The target was a bacterial tRNA pseudouridine synthase C, an enzyme that converts uridine in tRNA to pseudouridine. The site lay along one face of a helix and across several loops, mixing greasy side chains with charged ones.

Here is the target sequence: MFKDYKLEILFQDDYIVAINKPSGLLVHRSMIDPSEIYFAVNILRDQIGKYVYPVHRIDKPTSGVLLFALDSQSAKILSEQFLANQIEKRYLAVVRGYTQPQGVIDYPLSRKLDKIADCDASQNKEPQEAISTYTRLATVEVPYEVGKYAQTRYSLVEVVPKTGRKHQIRRHMKHLSHHLVGDTKYGRGEHNKFIREQYDCHRMLLHSYSLSIFHPYDNNRLTFKAPLDESFKSIFTSFGWEELMQTIGLN

And here is the starting design, a 65-residue minibinder with three helices: MIVTKKIAKKLLKAIKESGDEFLLKLFLYMYEWEEDGNYSAVFDAIIIVSGDKFKEIKKEVEENE

Co-folded model of the target and the binder:
């Protein structure tokens, strides 16, 4: 799967490194897949010959921009930005159905930590605030029946999470009944099967295409952008979205 | 080393008692990275970012199990 894999490096200097994480790669060791021995942390460390410090994560099935620090002080500075919600993230998602042209999803999400705390941590019992905004970029209707509809509809949406809850985009899109295509936990099996069989796409269609931070050394604003992989690009082609891909710089 | 939910609860308590607000916020943030399992790699990342304070707390909690 990821034996001898080379990560695409989007940016590297003495303090930070940004990569384009492939779909299906864990950021670090996890009991979700206890047999997995390949992680973005380990591959990157071996590839660049330097210790890397994780400062955020994206889900195993999600692709796109993943940022690491190259020293502990930079890791602390960046971690503070994530904790203070000072990070701008933009995702692309393919979802079932036609969404509204834009919207705000203000829908609280439960936390796992509440199950283990003897008493609440000072901040995690009260607000389970989770806020995402989205903008519909494109739609398609394909002449195939899936479920109860004679023709099947999908939307391409840009999603901007304003908070960083676990699986937030996936859970928010489920809440809207616009389930992410290829999501085996929160998605719709019949749509996932259709997309696999008709379009040969075997991944979740969620991609972190843009991440903006303040550099830990000089505090200048930096933006990292990650191109789509071939599976995701193939969906753009199949759905007639090729011109949009060039317009938003995903090639 | 495997870090159980029982050890995670003890770590949270010890971090709260330490009064280190940054370490507490960091722990809460990174703890959500792992789903239903061994948190060892997440806690190793916390050690790297936070330095010796968390490392000492973790070692003491684990040795007193």
């Amino acid at each position: 799967m990821f034996k001898d894999y080379k990560l695409e490096i989007l940016f590297q200097d003495d303090y930070i490194v940004a990569i384009n994480k492939p779909s299906g790669l864990l950021v670090h060791r996890s009991m979700i897949d206890p047999s997995e021995i390949y992680f973005a942390v380990n591959i990157l460390r071996d590839q660049i010959g330097k210790y890397v410090y994780p400062v955020h994560r994206i889900d195993k099935p999600t692709s796109g921009v993943l940022l690491f620090a190259l020293d502990s002080q930079s890791a602390k500075i960046l971690s503070e930005q994530f904790l203070a919600n000072q990070i701008e993230k933009r995702y692309l998602a393919v979802v079932r159905g036609y969404t509204q042209p834009q919207g705000v999803i203000d829908y609280p999400l439960s936390r796992k930590l509440d199950k283990i705390a003897d008493c609440d941590a000072s901040q995690n019992k009260e607000p389970q605030e989770a806020i995402s905004t989205y903008t519909r970029l494109a739609t398609v209707e394909v002449p195939y029946e899936v479920g109860k509809y004679a023709q099947t509809r999908y939307s391409l949406v840009e999603v901007v999470p304003k908070t960083g809850r676990k699986h937030q985009i996936r859970r928010h899109m489920k809440h809207l009944s616009h389930h992410l295509v290829g999501d085996t936990k929160y998605g719709r099996g019949e749509h996932n099967k259709f997309i696999r069989e008709q379009y040969d796409c075997h991944r979740m269609l969620l991609h972190s295409y843009s991440l903006s931070i303040f550099h830990p050394y000089d505090n200048n604003r930096l933006t990292f952008k990650a191109p789509l992989d071939e599976s995701f690009k193939s969906i753009f082609t199949s759905f007639g979205w090729e011109e949009l891909m060039q317009t938003i710089g995903l090639n | 080393m495997i870090v159980t939910k029982k050890i995670a609860k003890k770590l949270l308590k010890a971090i709260k008692e330490s009064g280190d607000e940054f370490l507490l916020k960091l722990f809460l943030y990174m703890y959500e990275w792992e789903e239903d399992g061994n948190y060892s790699a997440v806690f190793d990342a916390i050690i790297i970012v936070s330095g010796d304070k968390f490392k000492e707390i973790k070692k003491e909690v684990e040795e007193n199990e």

Every structure and every change in binding you will meet here came from computation, and none was measured. At the outset, the binder could not be placed on the target with confidence. All edits were made to the binder, each time to the best design so far.

## Candidate 1

The first edits were W33Q in helix 2 and A41E in helix 3, and predicted affinity decreased. A large aromatic ring became a polar amide, and a methyl group became an acidic side chain. Neither version had a reliable position on the target, so contacts could not tell us why.

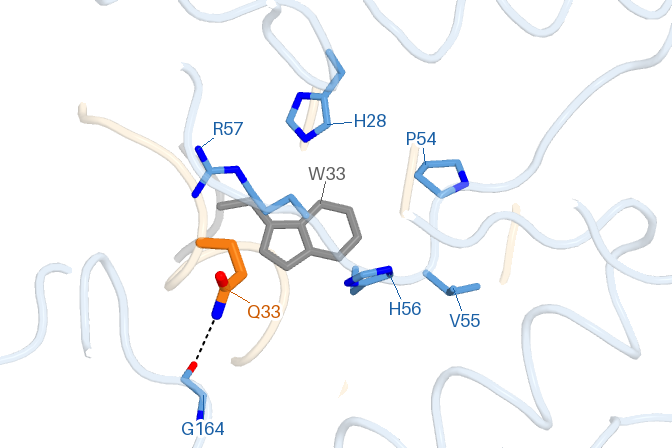
W33Q near target H28, H56 and R57, with the old side chain gray, the new one orange and target residues blue. The close-ups each come from a single predicted structure, whose polar contacts are dashed; the discussion ignores those that don't recur across predictions.

## Candidate 2

With F22V in helix 2 and G37L in the following loop, predicted binding was reduced. Again there was no dependable interface to read. Glycine allows turns that leucine resists, so loop strain was one possibility. The starting design stayed in place.

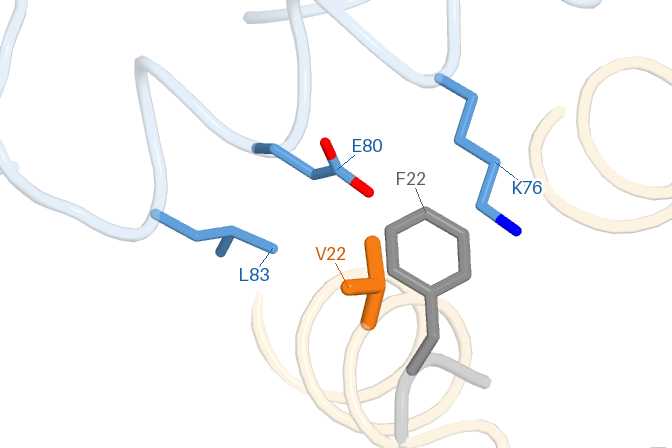
F22V beside target K76, E80 and L83.

## Candidate 3

Next came M30W and Y31F in helix 2, together with A41E, and predicted binding was improved. The binder now had a defined position. Its W30 lay against target H28 and the stretch from P54 to R57, its F31 met target L113, and its E41 formed a salt bridge with target R29.

A broad tryptophan ring plausibly covered that loop surface better than methionine, while phenylalanine suited a leucine neighbour. No edit could be credited alone, and all three were carried forward.

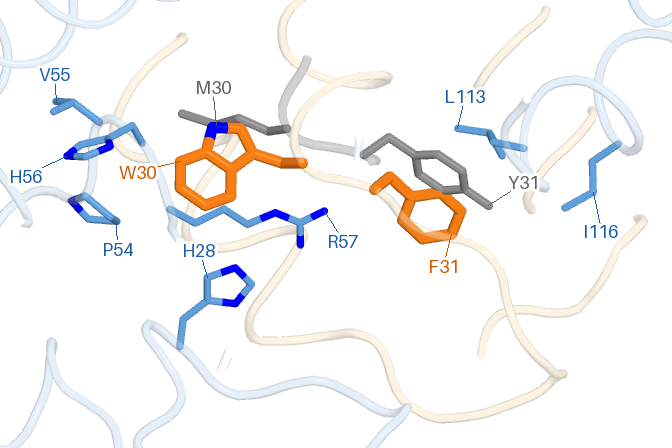
M30W and Y31F with target H28, P54 to R57, L113 and I116.

## Candidate 4

When W33Y was paired with the loop edit N38D, the modelled interaction got stronger. Binder W33 had found no consistent partner, whereas Y33 rested against target R57 and K166. Aromatic rings pair well with long, positive side chains, and the smaller ring may have fitted more easily. Binder residue 38 stayed against target M31, while binder E32 gained target R165. Both edits were kept.

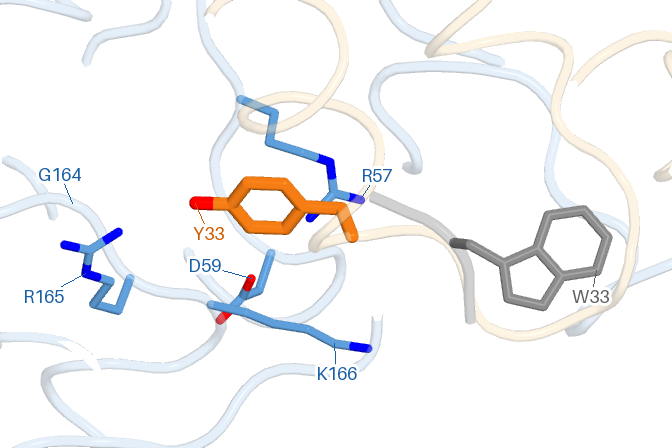
W33Y near target R57, G164 and K166, with the old binder laid onto the new pose.

## Candidate 5

The combination of Y33Q, I48V and V49L was predicted to be damaging. Binder Q33 retained target K166 but lost R57. In the binder's third helix, residue 48 moved from target Y53 to S72, and residue 49 let go of target A75. Losing the ring against the arginine may have mattered, though the whole binder also shifted.

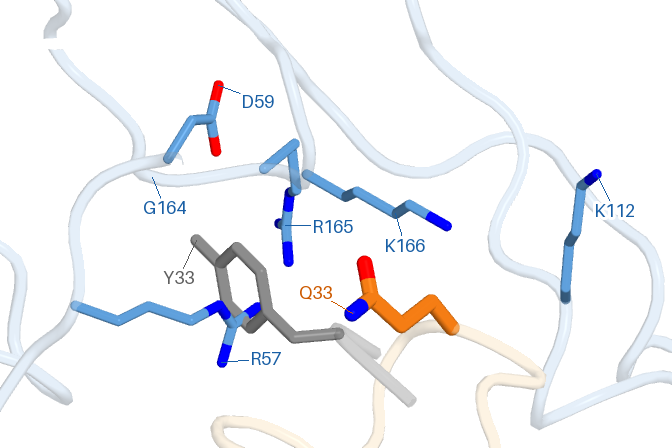
Y33Q among target R57, G164 and K166.

## Candidate 6

After F31Y and I48V, predicted affinity decreased sharply. In the best design so far, F31 leaned on target I116 and I48 on target Y53; now the binder could no longer be placed reliably. An added hydroxyl and a missing methyl group sound modest, but either might have spoiled a close hydrophobic fit.

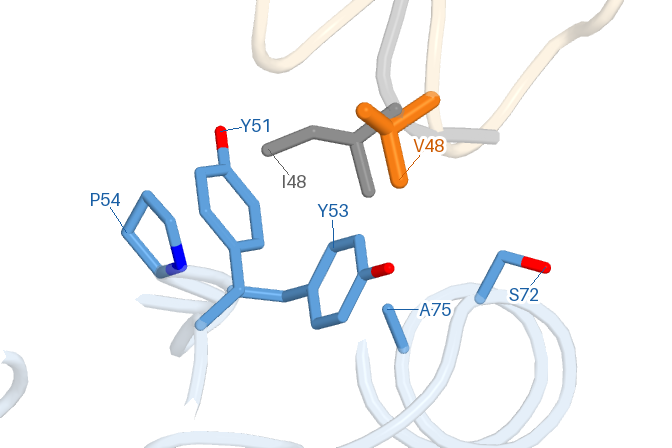
I48V near target Y53, S72 and A75.

## Candidate 7

K5R and E32L made the modelled interaction much weaker. Binder K5 had hydrogen-bonded to the backbone of target K115, and binder E32 to that of target K166, while also lying against target R165. No trustworthy arrangement remained. Leucine was probably a poor substitute for an acid in such positive surroundings, although K5R could have contributed.

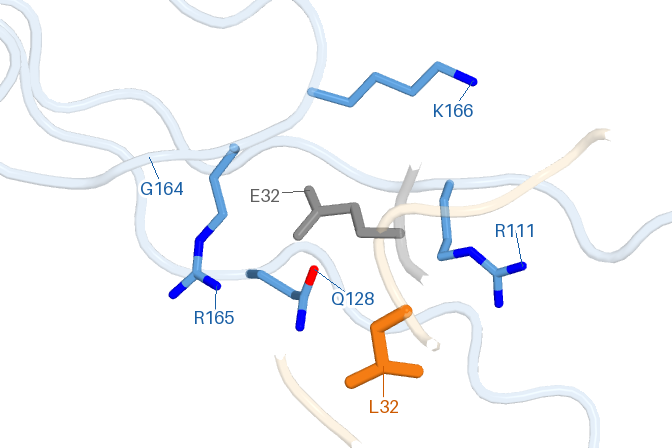
E32L beside target R111, R165 and K166.

## Candidate 8

K9Q and D44R were predicted to be tolerated, with little change either way. Binder Q9 stayed on target I116 and added a hydrogen bond to its backbone. Binder residue 44 gave up its hydrogen bond to target H28 and only grazed target Y51. The binder shifted, and gains and losses may have cancelled. These edits were not carried forward.

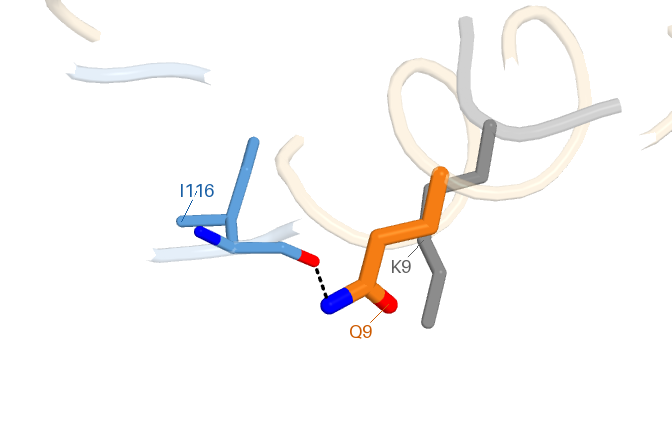
K9Q next to target I116, with the old binder superimposed on the new pose.

## Candidate 9

With D36N and E41F, predicted binding was reduced. Binder residue 36 remained against target I32. Binder E41, whose salt bridge was by now with target R57, became a ring touching target H28 and P54. Both edits removed negative charge, and the new ring contact apparently did not make up for it.

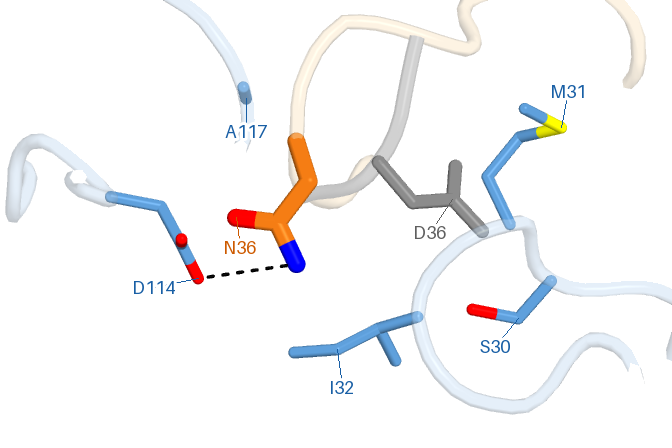
D36N near target S30, M31 and I32.

## Candidate 10

Helix 3 then received Y39R and D44P, and predicted affinity decreased steeply. Binder Y39 had rested on target I116, and binder D44 had hydrogen-bonded to target H28. Neither replacement held a lasting contact. That hydrogen bond had been lost in candidate 8 at no net cost, so suspicion fell more on the missing ring, or on proline distorting the helix.

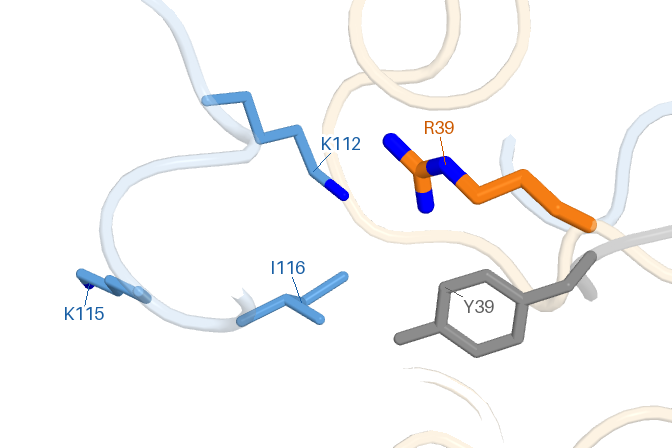
Y39R with target K112, K115 and I116.

## Candidate 11

Under I2M, A8F and D36Y, the modelled interaction got weaker. Binder residue 2 lost a faint touch on target M31, and binder F8 failed to keep alanine's contact with target I116. Binder residue 36 left target I32 and merely brushed M31 and I116. The binder moved, perhaps because the new rings did not fit the old arrangement.

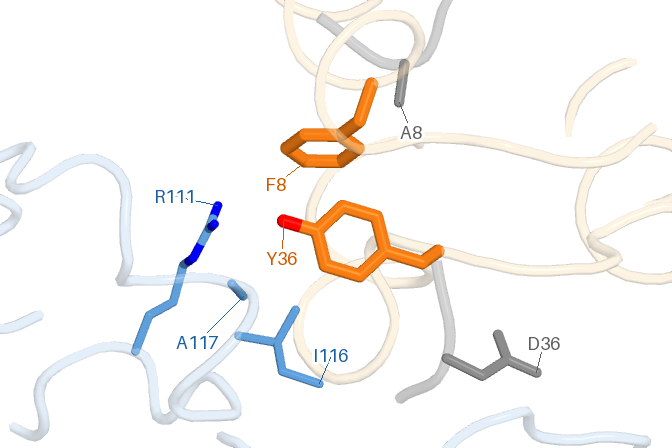
D36Y and A8F near target R111, I116 and A117, with the old binder overlaid on the new pose.

## Candidate 12

K16T, D36I and E41N were together predicted to be damaging. Binder residue 16 had no regular partner before or after. Binder residue 36 again came away from target I32, and binder N41 kept neither the contact with target H28 nor the bridge to R57. As in candidate 9, removing these acids was a plausible cause.

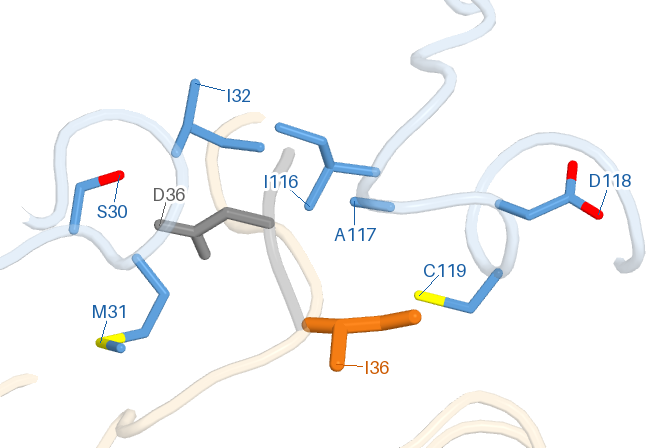
D36I beside target M31, I32 and I116.

## Candidate 13

With A8L and V49L, predicted affinity increased sharply. Binder L8 stayed on target I116, offering more hydrophobic surface than alanine. Binder L49 kept target A75 and exchanged K76 for S72. Elsewhere, binder K25 and Y29 reached target L83 and F82, respectively, and binder E32 formed a salt bridge with target R111, although some other contacts were lost.

The leucines may have seated the whole binder better. But remember that V49L had also appeared in candidate 5, so we could not call it helpful by itself. Both edits joined the best design so far.

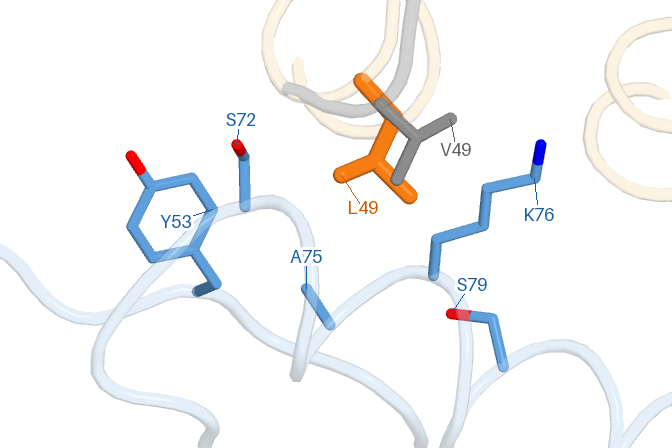
V49L among target S72, A75 and K76.

## Candidate 14

Y33W and E41Y left predicted binding greatly reduced. Binder W33 still met target R57 and K166 and added H167, but tyrosine's hydrogen bond to the backbone of target G164 was gone. Binder Y41 touched target H28 and P54 without the salt bridge to R57. Extra bulk seemed a poor trade for specific polar interactions.

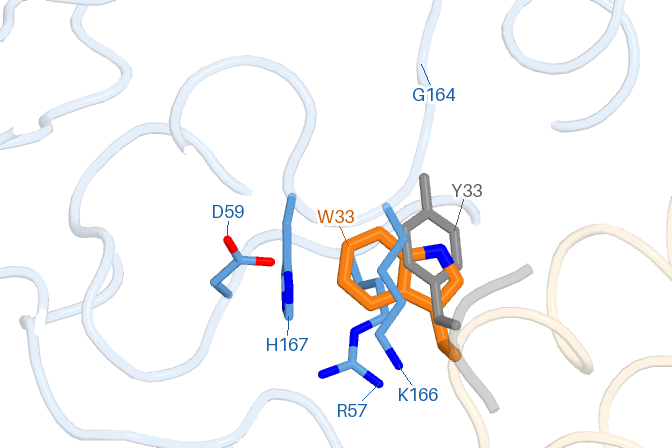
Y33W with target R57, G164, K166 and H167.

## Candidate 15

The set L8E, K25R and E41T was predicted to be severely damaging. The binder's position became uncertain, leaving only the old contacts to guide us. L8E put a charge where leucine had met target I116, K25R altered a partner of target L83, and E41T removed the acid paired with target R57. Chemically, the first and last were the likelier culprits.

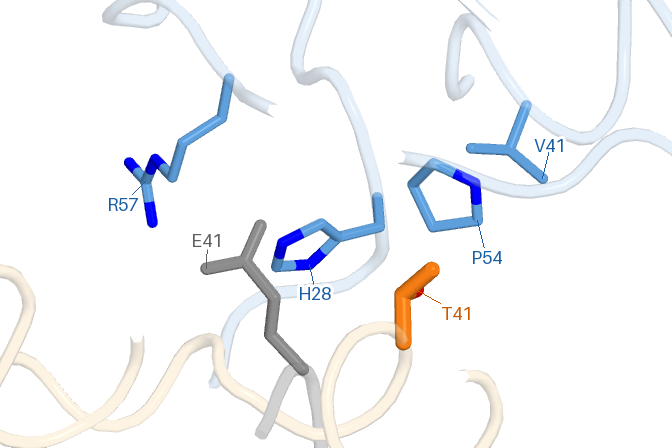
E41T near target H28, P54 and R57.

## Candidate 16

Following D38E, E41Y and I48S, the modelled interaction got far weaker. Binder D38 had hydrogen-bonded to the backbone of target M31; the longer glutamate only skimmed target R29 and S30, suggesting that reach mattered even with charge preserved. Binder Y41 again lacked the salt bridge, and binder S48 still met target Y53, but with less hydrophobic surface to offer.

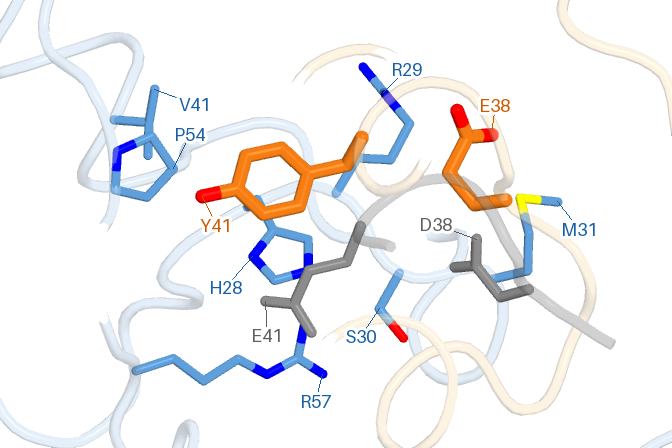
E41Y and D38E with target H28 to M31, P54 and R57.

## Candidate 17

Y33F, Y39L and I48F brought a large decrease in predicted affinity. Binder F33 kept its ring against target R57 and K166 but, lacking a hydroxyl, made no hydrogen bond to G164. Binder L39 fell away from target I116. Binder F48 spread from target Y53 onto D71, S72 and A75, yet that wider contact did not rescue the combination.

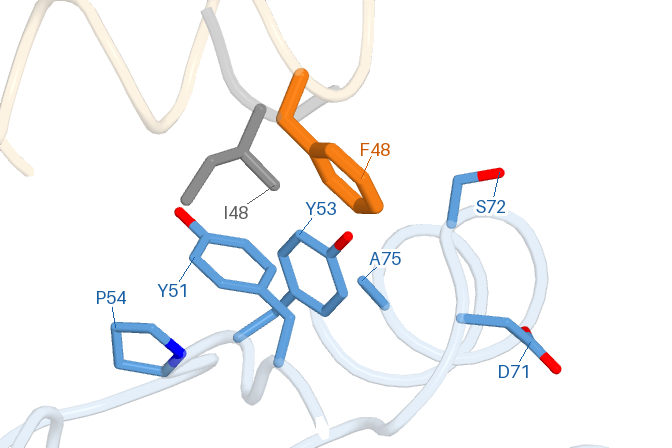
I48F beside target Y53, D71, S72 and A75.

## Candidate 18

With F22K, E32D and E41T, predicted binding was heavily reduced, and no convincing placement survived. Binder F22 had lain along target K76, S79, E80 and L83, where lysine probably could not replace its flat, greasy surface. E32D shortened the acid that had reached target R111, and E41T removed the one paired with target R57. Their separate costs could not be untangled.

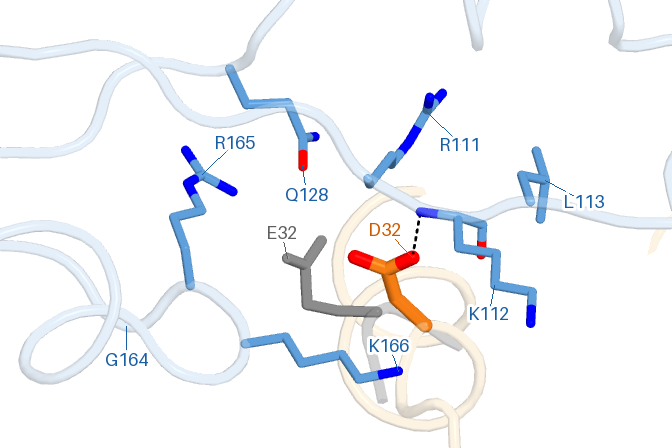
E32D near target R111, R165 and K166.

## What the predictions favored

The best design overall was candidate 13, carrying A8L, M30W, Y31F, W33Y, N38D, A41E and V49L. Its predicted binding was greatly improved over the start, and its interface was modelled with confidence.

Its sequence was: MIVTKKILKKLLKAIKESGDEFLLKLFLYWFEYEEDGDYSEVFDAIIILSGDKFKEIKKEVEENE

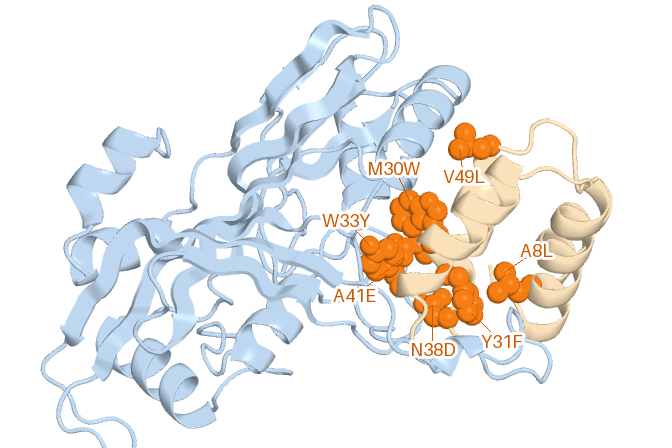
The whole final complex, with the target pale blue, the binder pale orange and side chains that differ from the start as orange spheres.

So what did this target want? Edits always came in groups, which makes lessons about single positions inferences. First, the predictions favored acids facing the target's basic loops: binder E32 with target R111, and binder E41 with target R57. Every candidate that replaced either fared worse, although installing E41 had not been enough in candidate 1. Binder E35 and D44 added bridges to target K166 and R29, and the short binder acids D36 and D38 suited target I32 and M31.

Second, they favored particular rings on the binder: W30 across target P54 to R57, F22 along the target helix, F31 on target L113 and Y39 on target I116. At binder position 33, tyrosine combined contact with target R57 and K166 with a hydrogen bond to the target's backbone.

Third, they favored medium-sized hydrophobic side chains, with binder L8 on target I116, binder I48 on target Y53, and binder L49 on target S72 and A75. The combinations to avoid, in these predictions, were those that traded interface glutamates for neutral or shorter side chains, put charge into hydrophobic contacts, placed proline in helix 3, or bought extra bulk at the price of a well-placed hydrogen bond or salt bridge.